# Redesigning a minibinder against a bacterial nucleotidyltransferase

An arginine on an exposed β-strand marked this site, lying between a group of aspartates and a greasy patch of methionine, phenylalanine and isoleucine. The target was a bacterial nucleotidyltransferase family protein, and the binder was an 89-residue miniprotein. All structures and binding outcomes here were computed, and none was measured.

Target sequence: MFDIYNELRKLTTGLERDRIEYALCGGLAMAVHGYVRATVDIDLLVLSEQLESVIEVAQRLGYDLKSSPMEFADGKVVIYRATKAFPGSEDYLSVDLVLVTDEIRSIWESREKVKLTHGILTVVSRQGLIELKQLRGNKQDMADIDRLKGESDEP

Starting binder: NENEILLERMRKLKEILKEKYKDYKLKVTVKKIFNIFKLLIAIEVDEKEFEEISKEVRKLAKELGIDYHDYIVVQVTPEQFENIKEVDV

Predicted starting complex, target first:
């Protein structure tokens, strides 16, 4: 978990330096909204017109293992994946770049800035995270939705 | 128990891929990240073949009940291929 936050910081710093917009989603966005769970990927919303620039930033940071693009929900969710292998270990970390399609546009527009110890992070809103997870709807997504909707009942 | 089911499916996928692509530079290994298992499938091919193989791997994974979160298919250079350790699933 500690290393994944360092990797996120490096990615977002690189994107910001190159004036590339993003919004954190997925399991790390769950943690930002107060619902920490085990997560093994970094998930970012990115604009289609900036995708190549995002991939170049990721490659400079060691995410140089390429995957073919993936489509879900009848093309409403399009994901590009880049993976980093860590020298001296057998671990690897994927960055999933979720394209801002028409179906995701309102989620993108509602993104928020959150102040952290090491800077400002752009993240999908709580409602935006619910909506994005509803598009995929797998078991983990449904569990995350339950947590997000029930947050007022948790300590 | 759920992890054991997933690992058995991953072993089956590895067996299928090793036979189907026996003439290719292909490595299939598993990583445990926290309590999450992920299958890494690395192949050294050109872009056109990589796209075709990626589609076939996704089809086979779906048929075996392996979710897309549970595996990663990567195109590798010769140096990257050499650096990947292949362990039994």
């Amino acid at each position: 978990m500690f290393d994944i936050y360092n990797e996120l910081r490096k990615l977002t710093t690189g994107l910001e330096r190159d004036r590339i917009e993003y919004a954190l989603c997925g399991g790390l966005a769950m943690a930002v909204h107060g619902y920490v769970r085990a997560t093994v990927d970094i998930d970012l919303l990115v604009l289609s017109e900036q995708l190549e620039s995002v991939i170049e930033v990721a490659q400079r940071l060691g995410y140089d293992l390429k995957s073919s693009p993936m489509e879900f929900a009848d093309g409403k969710v399009v994901i590009y994946r880049a993976t980093k292998a860590f020298p001296g270990s057998e671990d690897y970390l994927s960055v999933d770049l979720v394209l801002v399609t028409d179906e995701i546009r309102s989620i993108w527009e509602s993104r928020e800035k959150v102040k952290l110890t090491h800077g400002i992070l752009t993240v999908v809103s709580r409602q935006g995270l619910i909506e994005l997870k509803q598009l995929r709807g797998n078991k983990q997504d449904m569990a995350d939705i339950d947590r997000l909707k029930g947050e007022s009942d948790e300590p | 128990n759920e992890n054991e089911i997933l690992l058995e499916r991953m072993r089956k996928l590895k067996e299928i891929l090793k036979e189907k692509y026996k003439d290719y530079k292909l490595k299939v290994t598993v990583k445990k990240i926290f309590n999450i298992f992920k299958l890494l499938i690395a192949i050294e091919v050109d872009e056109k073949e990589f796209e075709e193989i990626s589609k076939e791997v996704r089809k086979l994974a779906k048929e075996l009940g392996i979710d897309y979160h549970d595996y990663i298919v990567v195109q590798v250079t010769p140096e990257q291929f050499e650096n990947i350790k292949e362990v039994d699933v």

In the starting model, the binder's third strand ran along target residues 65–67 and also hydrogen-bonded to the arginine, R81. Every mutation below was made in the binder, and each mutant was compared with the template, the best design up to that point.

## 1. F34G, Y71I, E79K

With F34G, Y71I and E79K, predicted affinity was essentially unchanged. Glycine gave up the contact F34 had made with target V40, isoleucine kept the backbone hydrogen bond from position 71 to target R81, and position 79 stayed off the interface. The starting design remained the template.

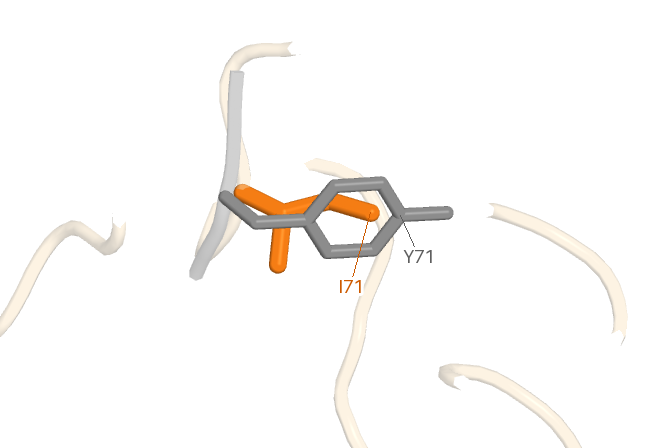
Y71I, with the old side chain gray and the new one orange; target residues, blue in these close-ups, are too distant to appear. In every panel, a dashed line is a polar contact in that particular model; only those that persist from model to model count as bonds in the text.

## 2. F34G, E44I, V73L

F34G, E44I and V73L came out ahead in the prediction and formed the new template. G34 and I44 had no persistent target contact, and L73 kept valine's backbone bond to target S67. The gains lay elsewhere: binder R58 reached target E71 and F72, and binder V74 met target K66. A subtle repositioning may have been responsible, but no single mutation could be credited.

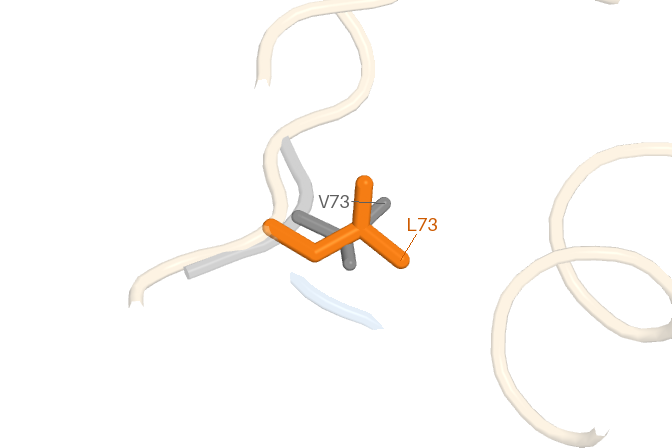
V73L, with no target residue near enough to draw.

## 3. S54H, H69F, L73H

The combination S54H, H69F and L73H was predicted to diminish binding. H54 settled against target S68 and M70, and H73 kept the backbone bond. F69 exchanged histidine's glancing contacts around target D41, D43 and D96 for packing against F72, I79 and R136. Binder R58 lost target F72, however, and other contacts slipped, perhaps offsetting the added packing.

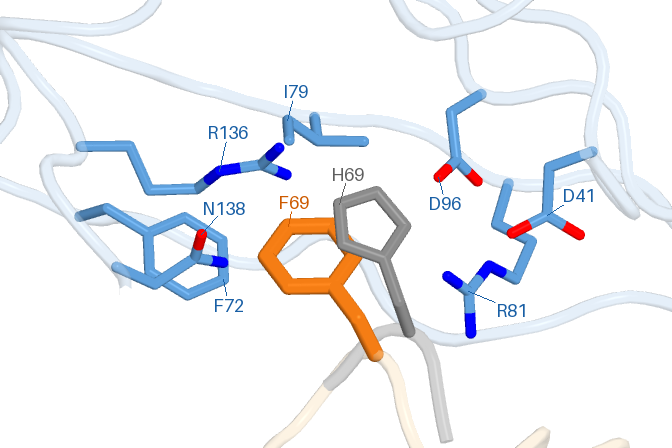
H69F among target D41, F72, I79, R81, D96 and R136.

## 4. L40W, F50N, Y68M

Predicted affinity decreased with L40W, F50N and Y68M. Tryptophan extended the reach of position 40 from target Y92 to L65 and T83, but N50 only grazed target S67 and S68, where phenylalanine had rested. M68 still covered target M70, F72 and I79, yet lost tyrosine's packing and hydrogen bond with R136. Either lost aromatic ring could have mattered.

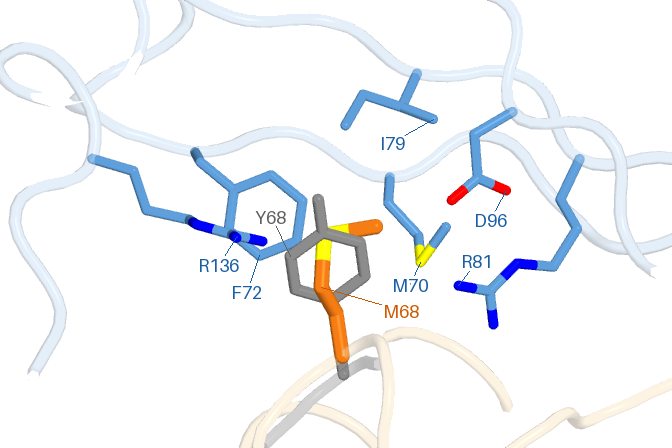
Y68M beside target M70, F72, I79, R81 and R136.

## 5. Y68R, L73G, Q75E

Y68R, L73G and Q75E fell far behind in the prediction. R68 formed a salt bridge with target D96, but abandoned M70 and I79 and brought positive charge close to target R81 and R136. G73 and E75 retained their backbone bonds, although glycine tends to weaken a strand. Lost packing, repulsion and flexibility were all plausible costs.

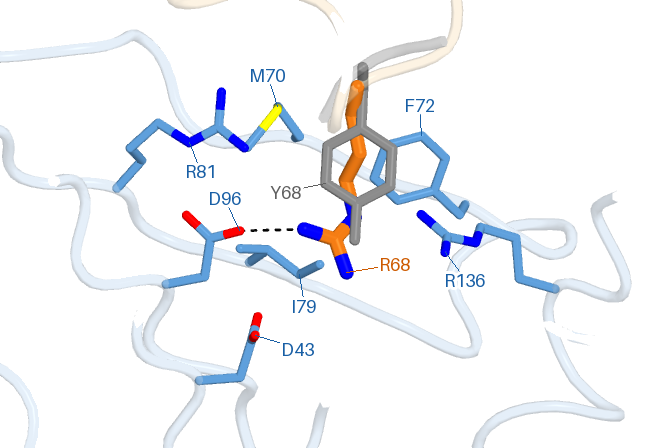
Y68R with target M70, F72, I79, R81, D96 and R136.

## 6. E2D, Y68E, V74Q

Together, E2D, Y68E and V74Q were predicted to destabilize the complex severely, and the mutant could not be placed reliably. In the template, E2 had paired with target K139, Y68 had covered the greasy patch, and V74 had touched target L65 and K66. Making both of those packing residues polar probably hurt, though the new contacts remained unknown.

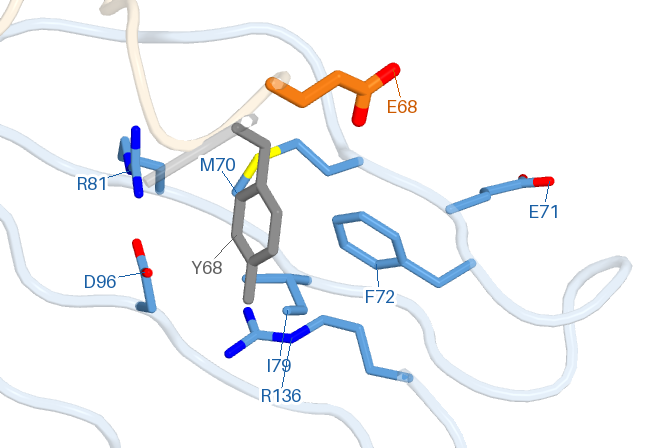
Y68E near target M70, F72, I79, R81 and R136.

## 7. E51D, D67N

E51D and D67N left predicted binding about where it was. D51 gained a hydrogen bond to target S68, which glutamate had only brushed, while N67 lost aspartate's hydrogen bond to target N138. These changes may have cancelled, or neither mattered much. The template stayed.

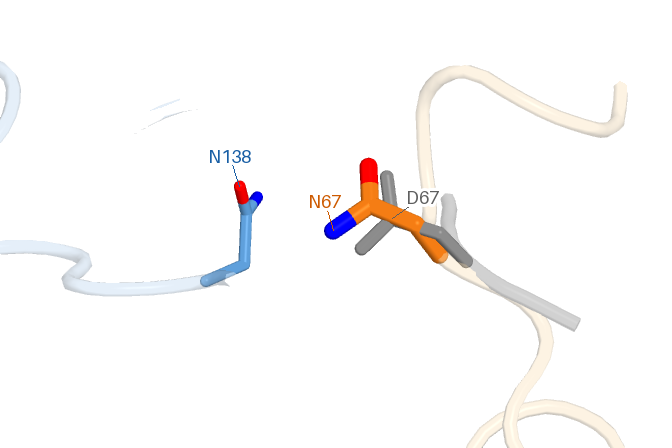
D67N next to target N138.

## 8. E47W, L73R

The pair E47W and L73R came out behind in the prediction. W47 lay against target S67 and S68, replacing a faint contact with K66. R73 kept the backbone bond, added hydrogen bonds to target S68 and reached M70. Those additions did not explain the decline; binder V74 losing target K66, and binder K31 losing target E90, may have contributed.

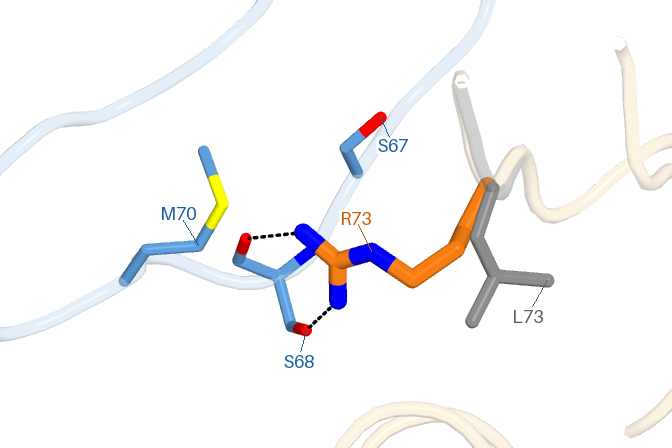
L73R alongside target S67, S68 and M70.

## 9. K31Q, Y71I

Predicted affinity increased with K31Q and Y71I, and both were carried forward. K31 had touched target E90 and formed a salt bridge with D91; glutamine instead leaned on target Y92 and hydrogen-bonded to its backbone. I71 preserved the backbone bond to target R81, and binder H69 gained one too. Y71I had already appeared in a neutral mutant, which hinted at Q31 as the cause without isolating it.

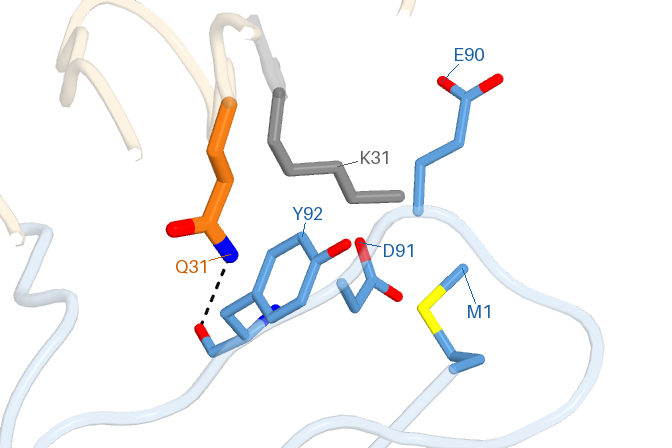
K31Q with target E90, D91 and Y92.

## 10. I36S, I72L, I84L

I36S, I72L and I84L were predicted to destabilize the complex. Serine lost isoleucine's contacts with target A38 and V40, and L72 kept target R81 but let go of T83. L84 made firmer contact with target Y92, while binder Q31 lost its bond there. Removing two β-branched strand residues probably cost more packing than L84 returned.

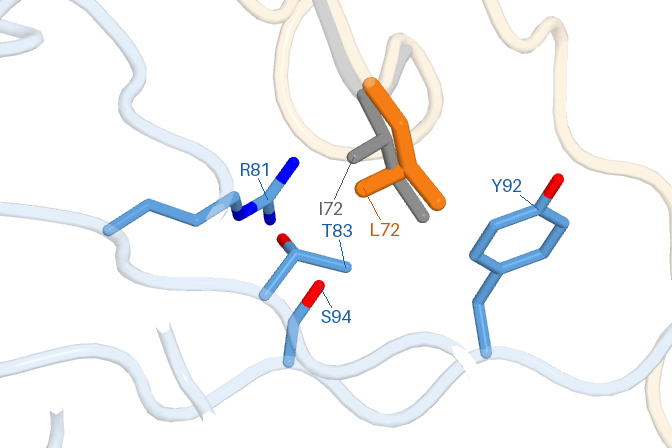
I72L facing target R81, T83, Y92 and S94.

## 11. H69E, I71M, L73F

The prediction was roughly level for H69E, I71M and L73F, so none was kept. E69 traded histidine's hydrogen bonds to target R81 and D96 for a salt bridge with R136. M71 and F73 maintained the backbone bonds to target R81 and S67, as might be expected where the main chain does the binding.

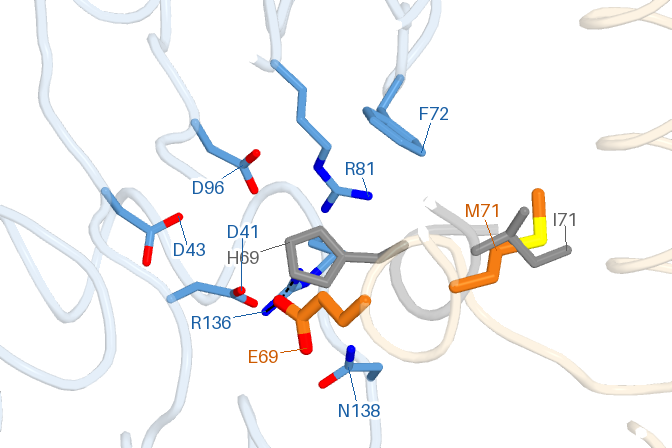
H69E and I71M around target D43, R81, D96 and R136.

## 12. I33P, K38L, K85Q

Predicted affinity dropped sharply with I33P, K38L and K85Q. P33 still touched target V40 but lost F2, and proline can distort a strand. L38 escaped lysine's proximity to target R81 at the price of the salt bridge with D41. Q85 touched target E90 as lysine had, leaving the first two mutations as the likelier causes.

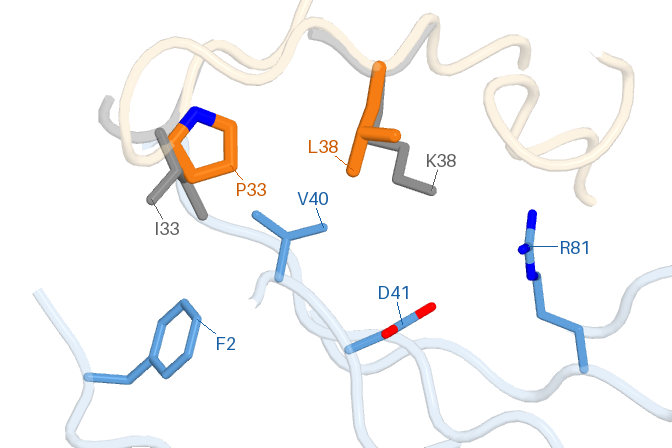
K38L and I33P with target F2, V40, D41 and R81.

## 13. I71E, I72D, I84Y

I71E, I72D and I84Y were predicted to diminish binding greatly, leaving no trustworthy binding mode. I71 had bonded to target R81 through its backbone, I72 had rested against R81 and T83, and I84 had skimmed target Y92. Adjacent acids in a hydrophobic strand would be costly to bury and may have upset the fold itself.

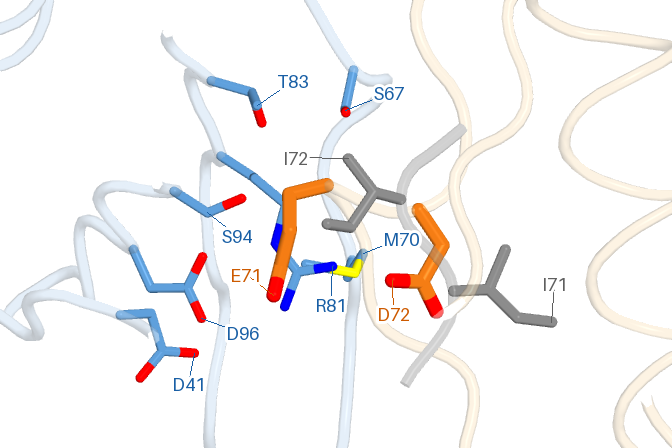
I71E and I72D, superposed on the template's pose, near target R81, T83, S94 and D96.

## 14. M10L, I36F, H69K

M10L, I36F and H69K were predicted to boost binding, and this mutant became the template. Position 10 stayed clear of the target. F36 added target T39 to the A38 and V40 contacts, while binder I33 gained target M1 and Y92. K69 replaced histidine's hydrogen bonds with salt bridges to target D43 and D96. That pairing plausibly outweighed the nearby positive charge of target R136, though it was not tested alone.

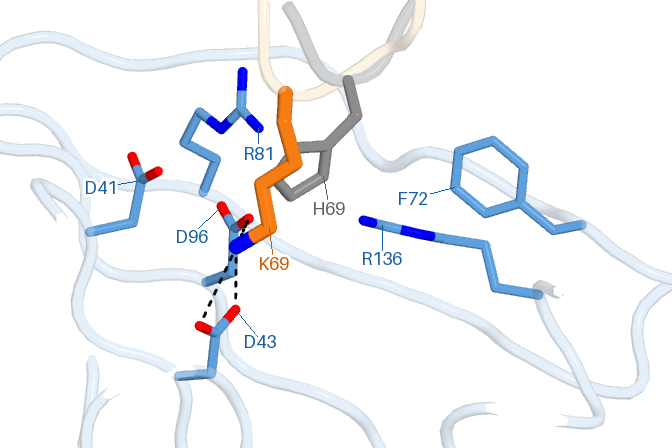
H69K amid target D41, D43, R81, D96 and R136.

## 15. I33F, F36I, K69E

With I33F, F36I and K69E, predicted affinity decreased. F33 gained target D91 but lost M1 and Y92, while I36 touched the same residues as phenylalanine. E69 left the target aspartates for R136 and N138, and binder Y68 slipped off target F72 and I79. Glutamate had been tolerated in mutant 11, so it may simply have lacked lysine's advantage.

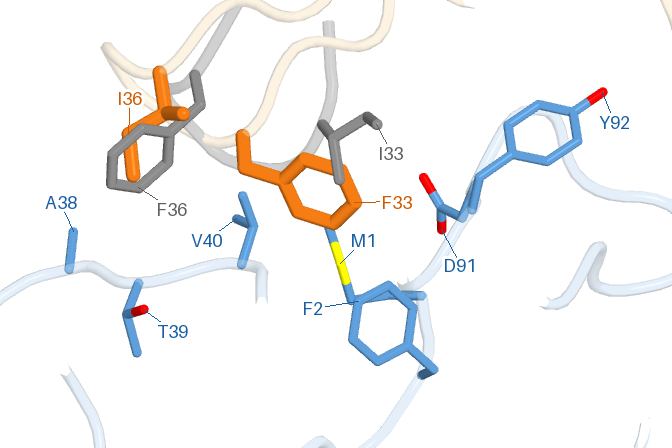
I33F and F36I against target M1, F2, A38, T39, V40, D91 and Y92.

## 16. I72W, Q80L, V87I

I72W, Q80L and V87I came out far behind in the prediction, with no dependable docked structure. I72 had sat against target T83, where tryptophan may have been too large. Leucine could not reproduce the Q80 side chain's hydrogen bond to the backbone of target D64. V87I was a milder change, at a contact with target E90.

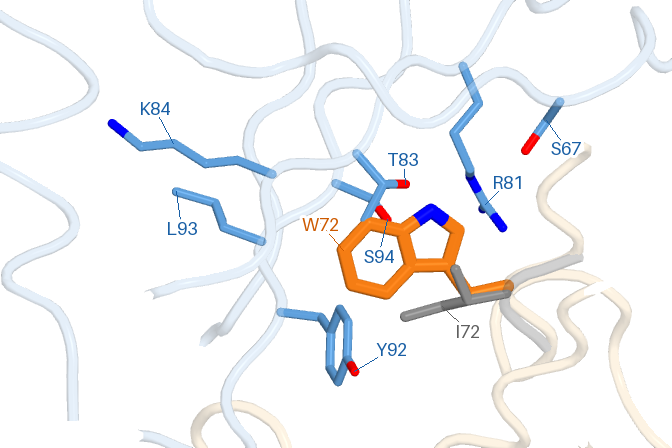
I72W, laid onto the template's pose, near target R81, T83, Y92 and S94.

## The final design

Mutant 14 was the best overall, far ahead of the start in the prediction and with a confidently modelled interface. It carried M10L, K31Q, F34G, I36F, E44I, H69K, Y71I and V73L.

Final binder: NENEILLERLRKLKEILKEKYKDYKLKVTVQKIGNFFKLLIAIIVDEKEFEEISKEVRKLAKELGIDYKDIILVQVTPEQFENIKEVDV

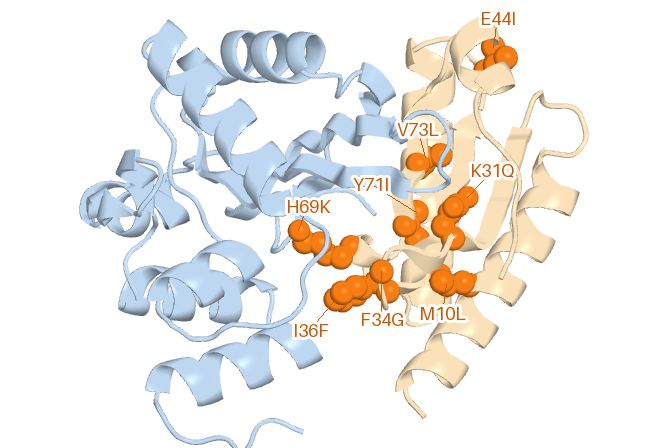
The final complex, with the target pale blue, the binder pale orange and side chains changed from the start as orange spheres.

## What this target wants

The predictions favored an intact third strand, with binder positions 71, 73 and 75 offering backbone hydrogen bonds to target R81, S67 and K66. Uncharged, largely hydrophobic residues suited 71 and 73, with isoleucine at 72 and valine at 74. Tyrosine was preferred at 68, covering the target's greasy patch while bonding to R136, and lysine at 69 paired with target D43 and D96.

Around this core, the models favored hydrophobic residues at binder 33 and 36 over target V40, lysine at 38 for target D41, glutamine at 31 by target Y92, phenylalanine at 50 and glutamine at 80.

They argued against charge at 68, acids at 71 and 72, bulk at 72, and proline or glycine within these strands, and extra contacts alone did not ensure a predicted gain. Since every mutant combined mutations, each of these preferences remained an inference.